# An antibody Fv against the Sm domain of LSm2

A lysine stands out from a β-strand of the Sm domain of *Dictyostelium discoideum* LSm2, a probable U6 snRNA-associated Sm-like protein. It offers a binder both a charged tip to pair with and a hydrocarbon stem to lie against. Here an antibody Fv directed at this surface is varied in a ranked series of designs, each compared with the parent, the best design so far. The structures are computed, as is the direction of every change in binding, and none has been checked by experiment.

Target sequence: LFFSFYKSLVGKEITVELKNDLSITGLLQSVDQFLNIKLKDIKVNEEDKYPYMISVKNCFIRGSVVRYVHLPAED

Starting Fv: VH: QVQLVQSGAEVKKPGASVKVSCKGSGYNFKKHKIHWVRQAPGQRLEWIGEILPNRGLAKYNQKFKGRVTLTVDISASTAYMELSSLRSEDTAVYYCARTDGMDGEQIWGQGTLVTVSS VL: DVVMTQSPLSLPVTPGEPASISCRSSQSLLDDFGDNYLNWYLQKPGQSPQLLIYGASNRASGVPDRFSGSGSGTDFTLKISRVEAEDVGVYYCMQDLYYPDTFGQGTKVEIK

Computed backbone of the complex, before any changes:
């Protein structure tokens, strides 16, 4: 696990893909040593499949459900 | 100095559209979200929506049912709010705001009065 | 939508005296990290809104220390320890945890 790398991404936009194929893009607000992630200003890819996420601004993601983390091409 | 400067007052007839501009200066425009808020005479503040300039990603208050469109022109450091199918209850002062500053710093535009009358 | 309810709606005050404004939300504004998404604004006559308190209890940059916020979950309070003439205007609570952002009705503070 590359905790210090992820901590350096705080304040940057990232995309987190979960093990259930849900993909969420947002501003990385915090990450802990277990890779639990708080994202701000989120957009859920394929929102129509996940209508319960429409009113959600921020989300907490348990590290155990993360498959991949991607940086957007722009910084 | 960080500023948001809005376009001037507008008078419109019901059924028309209005487009309010909000020009940012003194900061990196594309890195900061812009909110739009309105206030009808004697009423509470009402959130219209927000836009992330770097992605052009907008979120809207569903109350407006697709009548509102938020856009940005990054090269001009300007955000726009367009409201269509105007009704008399849309008469309000419309504000843009940048609210993600450090230590609670916020920058608000001066407001744009939009009057809808027949 | 989260409904924000303020009390009182009108608050005449004497300069130098304390003032207190209550705000209730229809849902908890406390997130899973223990942060409250309740903000207090002042709108002075003829001006744009001005943030006073964010996160229930944090004073925004440049806000005098006579302003303080408290509360958690659904019940929040703004206090002014000694009201000054420049404090007149309408105070709004606002939540920004859920879309859409929503404001309270406003509390008009005026010198009696």
């Amino acid at each position: 696990l590359f905790f210090s790398f992820y901590k350096s991404l705080v304040g940057k936009e990232i995309t987190v893909e979960l093990k259930n194929d849900l993909s969420i893009t947002g501003l990385l607000q915090s990450v802990d040593q277990f890779l639990n992630i708080k994202l701000k200003d989120i957009k859920v890819n394929e929102e129509d499949k996940y209508p319960y996420m429409i009113s959600v601004k921020n989300c907490f993601i348990r590290g155990s459900v993360v498959r991949y983390v991607h940086l957007p091409a722009e910084d | 100095q960080v500023q948001l400067v809005q376009s001037g007052a507008e008078v419109k007839k019901p059924g028309a559209s209005v487009k309010v501009s909000c020009k940012g200066s003194g900061y990196n425009f594309k890195k900061h979200k812009i909110h739009w808020v309105r206030q009808a005479p004697g009423q509470r503040l009402e959130w219209i929506g927000e836009i992330l300039p770097n992605r052009g990603l907008a979120k809207y208050n569903q109350k407006f049912k697709g009548r509102v469109t938020l856009t940005v022109d990054i090269s001009a450091s300007t955000a726009y709010m367009e409201l269509s199918s105007l009704r008399s209850e849309d008469t309000a002062v419309y504000y843009c705001a940048r609210t993600d500053g450090m230590d609670g710093e916020q920058i608000w535009g001066q407001g744009t009065l939009v009057t809808v009358s027949s | 939508d989260v409904v924000m309810t303020q009390s009182p709606l009108s608050l005449p005050v004497t300069p130098g005296e304390p003032a207190s404004i209550s705000c209730r939300s229809s849902q908890s504004l406390l997130d899973d990290f223990g942060d409250n998404y309740l903000n207090w604004y002042l709108q002075k006559p003829g001006q744009s809104p001005q943030l006073l308190i964010y996160g229930a209890s944090n004073r925004a940059s440049g806000v005098p220390d006579r302003f303080s916020g408290s509360g958690s979950g659904t019940d929040f309070t703004l206090k002014i320890s000694r009201v000054e003439a420049e404090d007149v205007g309408v105070y709004y609570c606002m939540q920004d945890l859920y879309y859409p952002d929503t404001f309270g009705q406003g509390t008009k503070v005026e010198i009696k």

Binder residues are marked HC for heavy chain or LC for light chain, and unmarked residues belong to the target. Numbering is sequential along each chain and follows no antibody scheme.

The lysine is Lys38. In the starting model it forms salt bridges with LC Asp31 and LC Asp35 and a hydrogen bond with LC Tyr37, while LC Phe33 rests against it and Phe60. LC CDR3 meets the target loop from Ser55 to Lys57, and the HC reaches Glu13, Asp41, Lys43 and Glu47.

## HC G104Y and LC L97F

Together, HC G104Y and LC L97F are predicted to be neutral. HC Tyr104 gives CDR3 a hydrogen bond to Lys40 where the glycine had no lasting contact, while LC Phe97, like the leucine, only grazes the target. HC CDR3 also gains contacts with Leu27 and Gln29, but HC CDR2 loses its hold on Asp41, Lys43 and Glu47. Gains and losses may cancel, and the parent is kept.

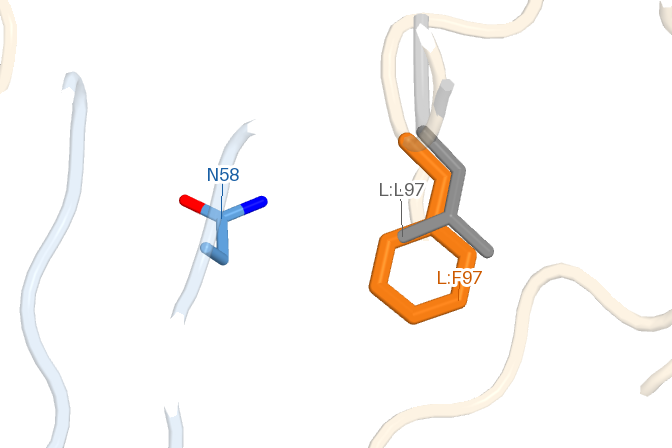
LC L97F near target Asn58, with the old side chain in gray, the new one in orange and the target in blue. Throughout, dashed lines are the polar contacts of just the one model drawn; the text counts only contacts that most of the models share.

## LC D32P and LC Y99D

With LC D32P and LC Y99D, predicted affinity falls. In the parent, LC Asp32 in CDR1 just brushes Phe60, whereas LC Tyr99 in CDR3 lies along Ser55, Val56 and Lys57 and shares a main-chain hydrogen bond with Ser55. The new complex cannot be modelled reliably, and this pair alone does not show which replacement is responsible. The parent stays.

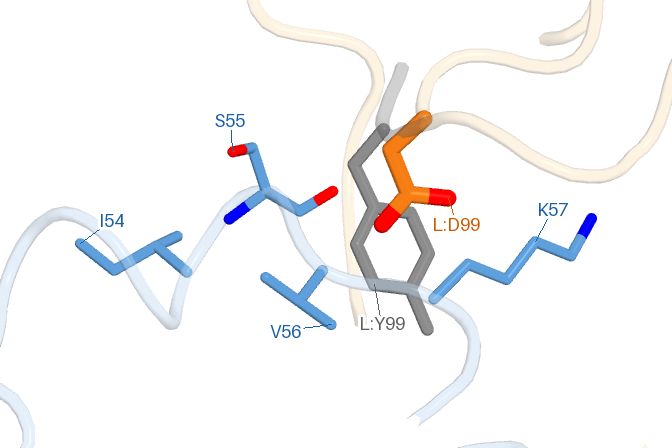
LC Y99D beside target Ile54, Ser55, Val56 and Lys57.

## HC K33G

The replacement HC K33G is expected to reduce affinity. HC Lys33, in CDR1, forms a salt bridge with Asp41, and glycine has no side chain to offer that carboxylate. Loss of the charge pair is the likely cost, although the design has no dependable pose to confirm it. The lysine is retained.

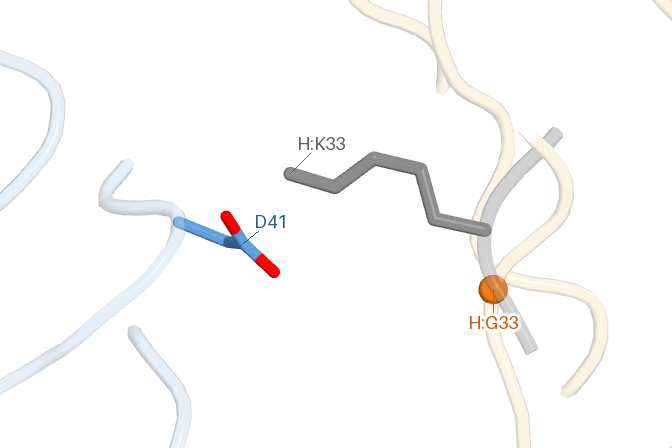
HC K33G opposite target Asp41.

## HC R55Y and LC Y99D

Computed binding goes down when HC R55Y is combined with LC Y99D. In the parent, HC Arg55 in CDR2 lies against Glu13, pairs with its charge and donates a hydrogen bond to the Asp41 backbone. The design gives up both this arginine and the LC ring that covers Ser55 to Lys57. Its placement is uncertain, so the effects cannot be separated, and it is set aside.

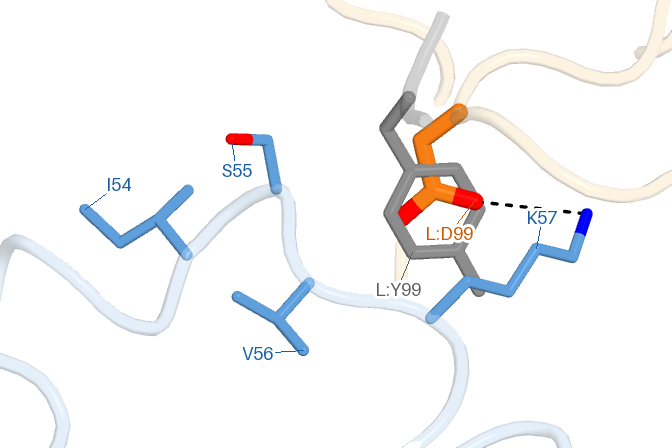
LC Y99D and the target segment from Ile54 to Lys57.

## LC F33I

LC F33I leaves predicted affinity about the same. Isoleucine at this CDR1 position touches Lys38 and Phe60 as phenylalanine does, although the backbone hydrogen bond from LC Asp96 to Lys57 disappears. In this parent, a branched aliphatic side chain appears to serve about as well as a ring. LC Phe33 remains.

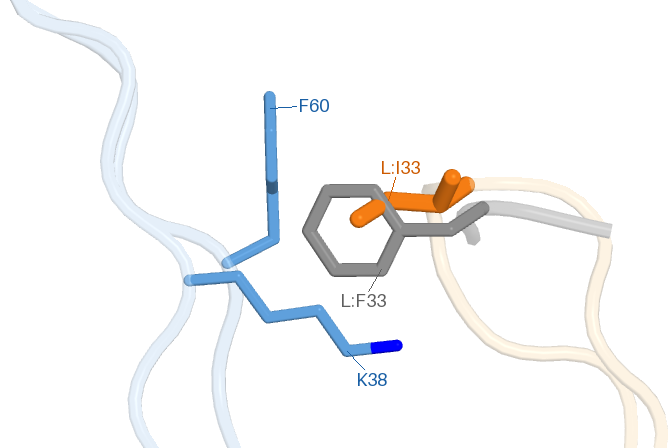
LC F33I against target Lys38 and Phe60.

## LC Y99D

On its own, LC Y99D is predicted to be deleterious. No trustworthy pose emerges, but aspartate probably cannot reproduce the tyrosine's packing along Ser55, Val56 and Lys57. An acid may also add little beside Lys57, which already pairs with LC Asp101. This replacement could account for the decline of both earlier designs containing it, and it is not kept.

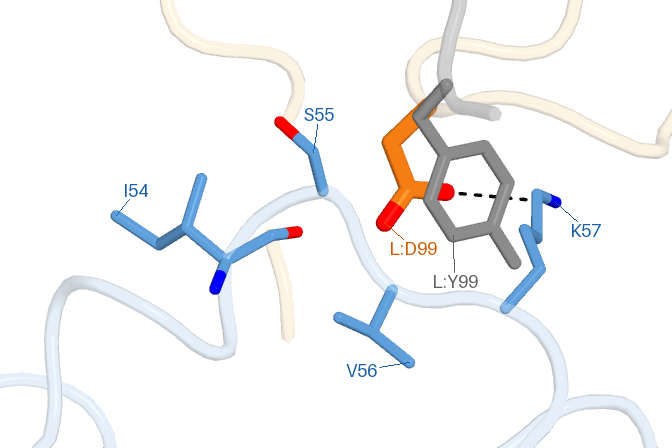
LC Y99D alongside target Ser55, Val56 and Lys57.

## HC N54K and LC Y99Q

The pair HC N54K and LC Y99Q makes little difference to computed binding. HC Lys54 reaches from CDR2 to form a salt bridge with Glu74, where the asparagine had no stable partner. LC Gln99 still lies against Ser55 and Lys57 but lacks the Val56 contact and the main-chain hydrogen bond. Elsewhere, HC Glu50 gains a salt bridge to Lys57 and HC Lys59 loses its bridge to Glu47. Uncharged glutamine may be tolerated, or the new lysine may offset its cost. The parent is unchanged.

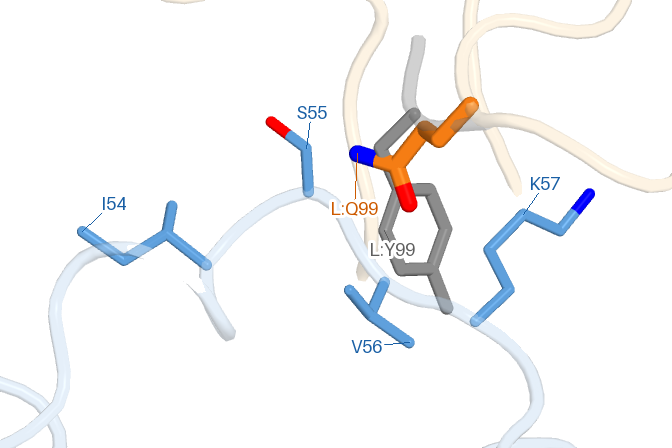
LC Y99Q next to target Ile54, Ser55, Val56 and Lys57.

## HC R55Y and HC G104Y

Predicted affinity rises with HC R55Y and HC G104Y. HC Tyr55 exchanges the arginine's salt bridge to Glu13 for a hydrogen bond and rests on Lys43, whose long stem suits an aromatic ring. HC Tyr104 finds no persistent contact. Across the interface, LC Phe33 now also meets Asn36 and Ile37, and LC Tyr37 meets Asn58, suggesting that the Fv settles differently. The direct contacts point to HC Tyr55, but neither replacement is tested alone. Both pass into the new parent.

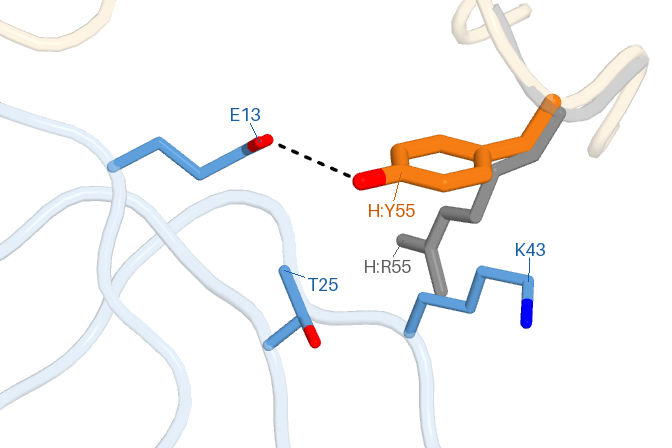
HC R55Y among target Glu13, Thr25 and Lys43, with the earlier binder superimposed on the new pose.

## LC D32P

Made singly, LC D32P is expected to enhance affinity. LC Asp32 has no sustained contact in this parent, whereas the proline sits against Phe60, and LC Leu97 gains a backbone hydrogen bond to Asn58. A nonpolar ring is a more natural neighbor for phenylalanine than a carboxylate, and proline may also stiffen CDR1. Its earlier pairing with LC Y99D may have hidden this benefit, though the parent also differed. The proline is carried forward.

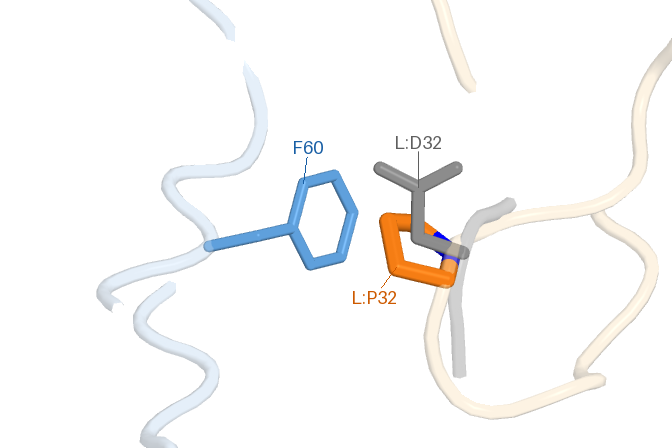
LC D32P beside target Phe60.

## HC G101Y and LC Y37A

Combining HC G101Y with LC Y37A is predicted to be neutral. HC Tyr101, in CDR3, covers Leu27, Lys40 and Asp41, a patch the glycine hardly reaches. LC Ala37, however, loses the tyrosine's hydrogen bond to Lys38 and its contact with Asn58. A gain on one chain plausibly balances a loss on the other, and neither replacement is adopted.

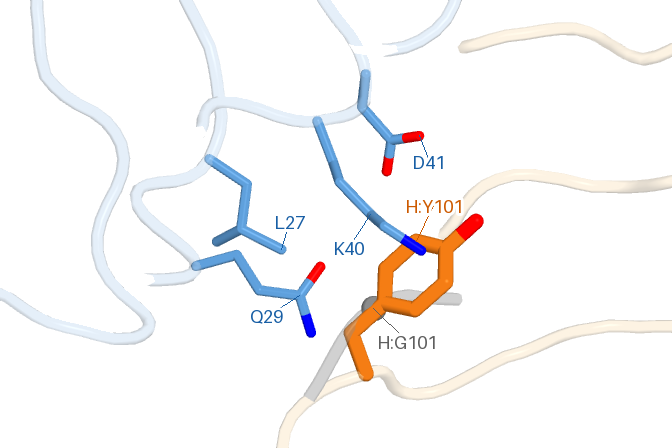
HC G101Y with target Leu27, Gln29, Lys40 and Asp41.

## HC N54Y and LC D101I

With HC N54Y and LC D101I, computed binding goes down sharply. HC Asn54 has no regular partner in the parent, but LC Asp101 in CDR3 forms a salt bridge with Lys57, which isoleucine cannot do. That loss is an obvious suspect, yet the bulk of HC Tyr54 could also interfere, and the model is too uncertain to decide. The parent stands.

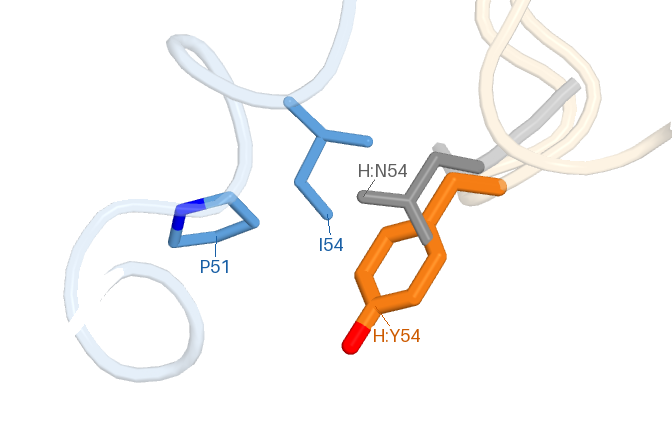
HC N54Y with target Pro51 and Ile54, the earlier binder overlaid on the new pose.

## LC Y99P

Predicted affinity falls with LC Y99P. Proline keeps the contact with Lys57 that tyrosine makes in this parent, and HC Trp47 and HC Glu50 also engage that lysine. However, LC Asp96 loses its backbone hydrogen bond to Lys57, LC Phe33 leaves Phe60, and LC Tyr37 leaves Asn58. The constrained proline backbone may reshape CDR3 and shift the LC. The tyrosine is kept.

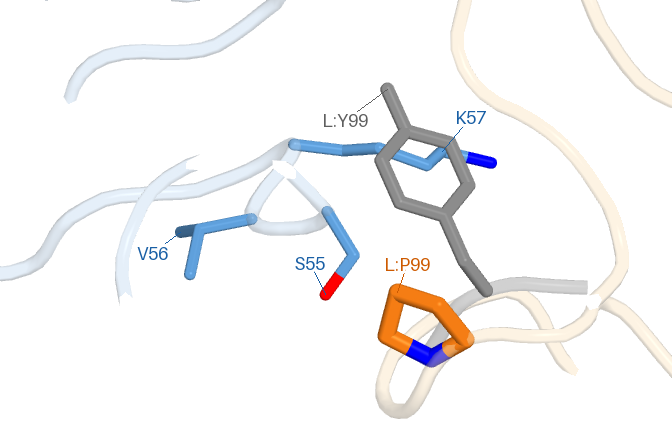
LC Y99P at the target loop of Ser55, Val56 and Lys57.

## HC M102F

HC M102F is expected to leave affinity essentially unchanged. HC Met102, in CDR3, lies on Gly11, Leu27 and Gln29, and phenylalanine extends this footprint to Val10 and Leu28. The patch seems to accept either large hydrophobic side chain, with no evident reward for wider coverage. Methionine stays in the parent.

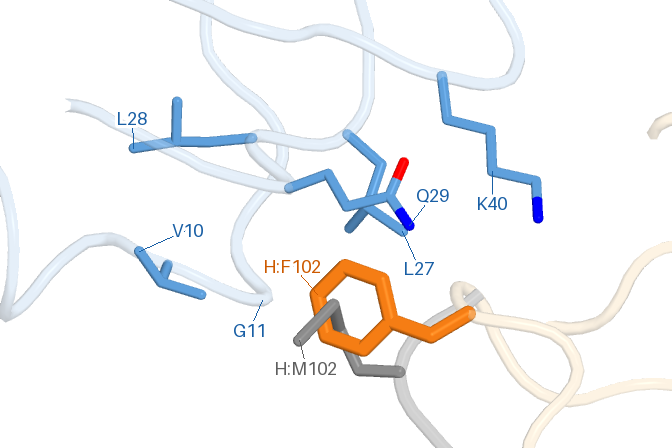
HC M102F over target Val10, Gly11, Leu27, Leu28, Gln29 and Lys40.

## HC L57T

The replacement HC L57T is predicted to be deleterious. HC Leu57, in CDR2, presses against Lys43, which the shorter, more polar threonine scarcely reaches. HC Asp100 also comes close to the like charge of Asp41. Poorer packing and electrostatic repulsion may both contribute, and the leucine is retained.

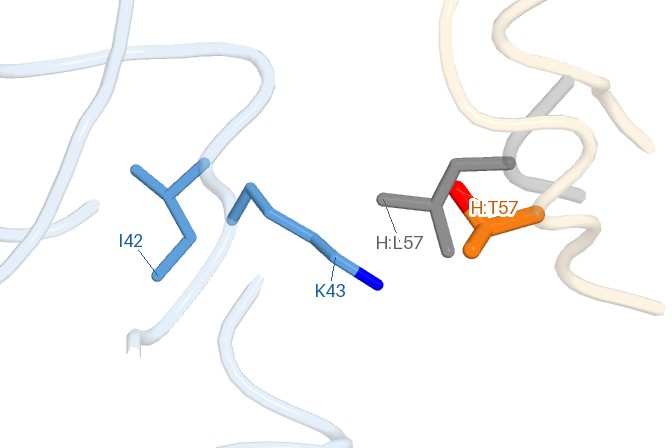
HC L57T near target Ile42 and Lys43.

## LC D31N and LC F33H

LC D31N with LC F33H is expected to reduce affinity greatly. In the parent, LC Asp31 pairs with Lys38 and touches Phe60. LC Phe33 occupies a broad target patch made of Ser30, Val31, Asp32, Asn36, Ile37, Lys38 and Phe60. The design removes a charge and makes the ring smaller and more polar. Either could unsettle CDR1, but no credible pose is available to distinguish them, and both are dropped.

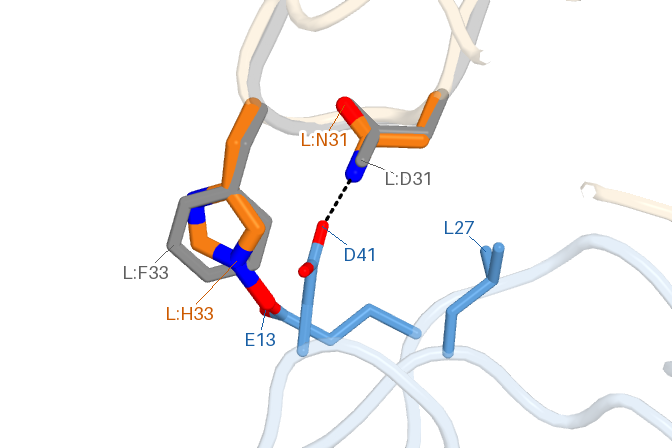
LC F33H and LC D31N with target Glu13, Leu27 and Asp41, the earlier binder superimposed on the new pose.

## HC K59L

Predicted affinity falls steeply with HC K59L. HC Lys59, in CDR2, donates a hydrogen bond to the backbone of Ile54, whereas leucine has no side-chain donor and makes no lasting contact. HC Leu57 also parts from Lys43 and HC Met102 from Gln29, and HC Lys33 approaches the like charge of Lys57. Despite some new polar contacts elsewhere, the pattern suggests that HC Lys59 helps to orient the whole Fv. It is kept.

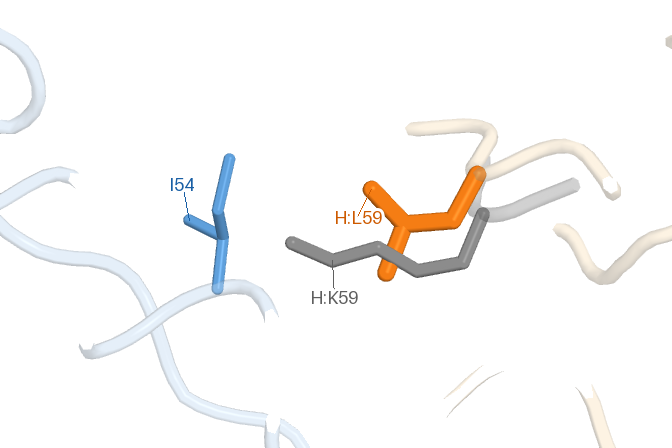
HC K59L beside target Ile54.

## LC F33E

LC F33E is predicted to be strongly deleterious. The parent's ring spans the strand residues around Ile37, Lys38 and Phe60. Glutamate would remove that nonpolar surface and bring a negative charge near the target's Asp32, costs that the nearby Lys38 apparently cannot repay. This remains an inference, because the design cannot be placed with confidence. The parent is retained.

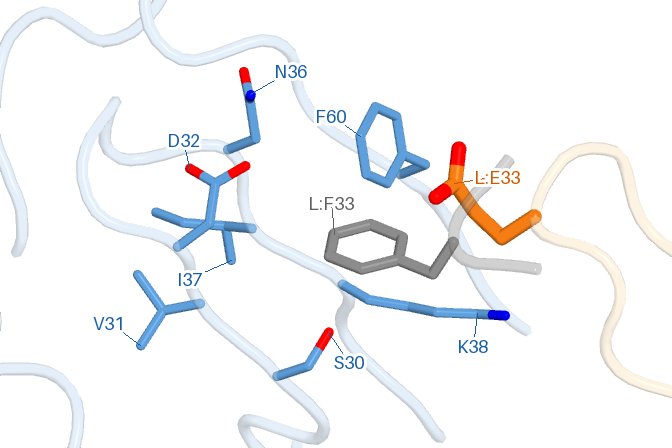
LC F33E amid target Ser30, Val31, Asp32, Asn36, Ile37, Lys38 and Phe60.

## LC F33I in the current parent

When LC F33I is made in the current parent, computed binding goes down. Isoleucine again reaches Lys38 and Phe60, but it now forfeits the ring's contacts with target Ser30 to Asp32, Asn36 and Ile37. LC Asp31 and LC Pro32 also lose touch with Phe60, and new HC contacts with Glu74 and Lys40 do not appear to compensate. A once neutral replacement probably becomes costly because the phenylalanine now does more, so LC Phe33 stays.

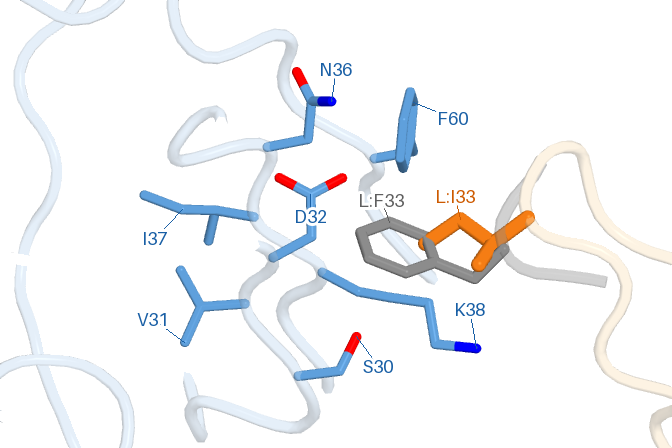
LC F33I with target Ser30 to Asp32, Asn36 to Lys38, and Phe60.

## HC G101S

HC G101S is predicted to be beneficial. The glycine only skims Leu27 and Lys40, whereas HC Ser101 makes a backbone hydrogen bond to Lys40 and also hydrogen bonds to Asp41. A small hydroxyl side chain seems well suited to this polar edge, adding a partner for Asp41 without displacing other contacts. The serine is carried forward.

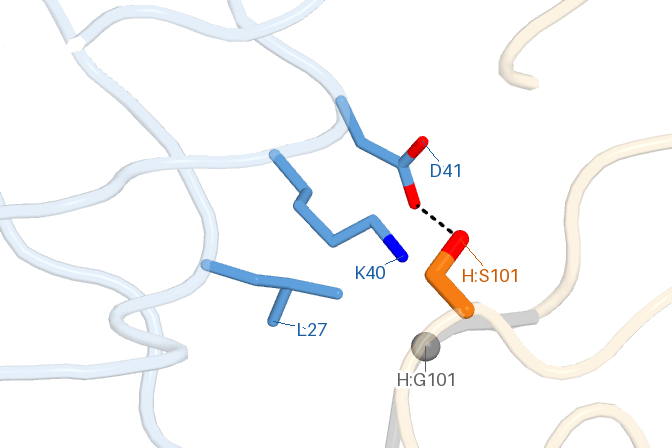
HC G101S near target Leu27, Lys40 and Asp41.

## The resulting Fv

The best design of the series carries HC R55Y, HC G101S, HC G104Y and LC D32P. Its predicted affinity is far above that of the start, and its interface is modelled with moderate confidence.

Final Fv: VH: QVQLVQSGAEVKKPGASVKVSCKGSGYNFKKHKIHWVRQAPGQRLEWIGEILPNYGLAKYNQKFKGRVTLTVDISASTAYMELSSLRSEDTAVYYCARTDSMDYEQIWGQGTLVTVSS VL: DVVMTQSPLSLPVTPGEPASISCRSSQSLLDPFGDNYLNWYLQKPGQSPQLLIYGASNRASGVPDRFSGSGSGTDFTLKISRVEAEDVGVYYCMQDLYYPDTFGQGTKVEIK

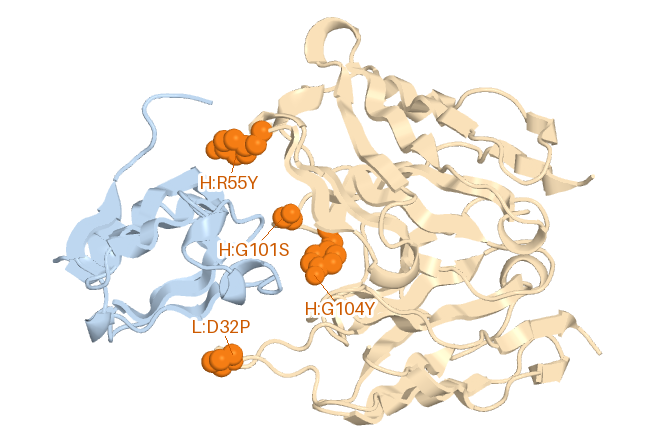
The whole final complex, with the target in pale blue, the binder in pale orange and side chains that differ from the start as orange spheres.

## What this target asks of a binder

Around Lys38 and Phe60, the predictions favor an LC CDR1 that combines charge pairing with nonpolar packing. LC Asp31, LC Asp35 and LC Tyr37 meet the lysine's tip, LC Pro32 rests on Phe60, and the ring of LC Phe33 covers the adjoining strands. At Lys57 they favor LC Tyr99 for packing, with LC Asp101 supplying the opposite charge, although neither LC Asp31 nor LC Asp101 is tested alone.

On the HC, the models prefer lysine at position 33 for Asp41 and at position 59 for the Ile54 backbone and Glu47. Lys43 is served by the hydrophobic HC Leu57 and by HC Tyr55, whose predicted benefit is seen only together with HC Tyr104. A small hydrogen-bond donor suits HC position 101, and either methionine or phenylalanine suits HC position 102.

The predictions argue against removing either of those HC lysines, shortening HC Leu57 to threonine, or placing aspartate or proline at LC position 99. Once LC Phe33 is fully seated, they disfavor a smaller aliphatic side chain in its place, and an acidic one far more.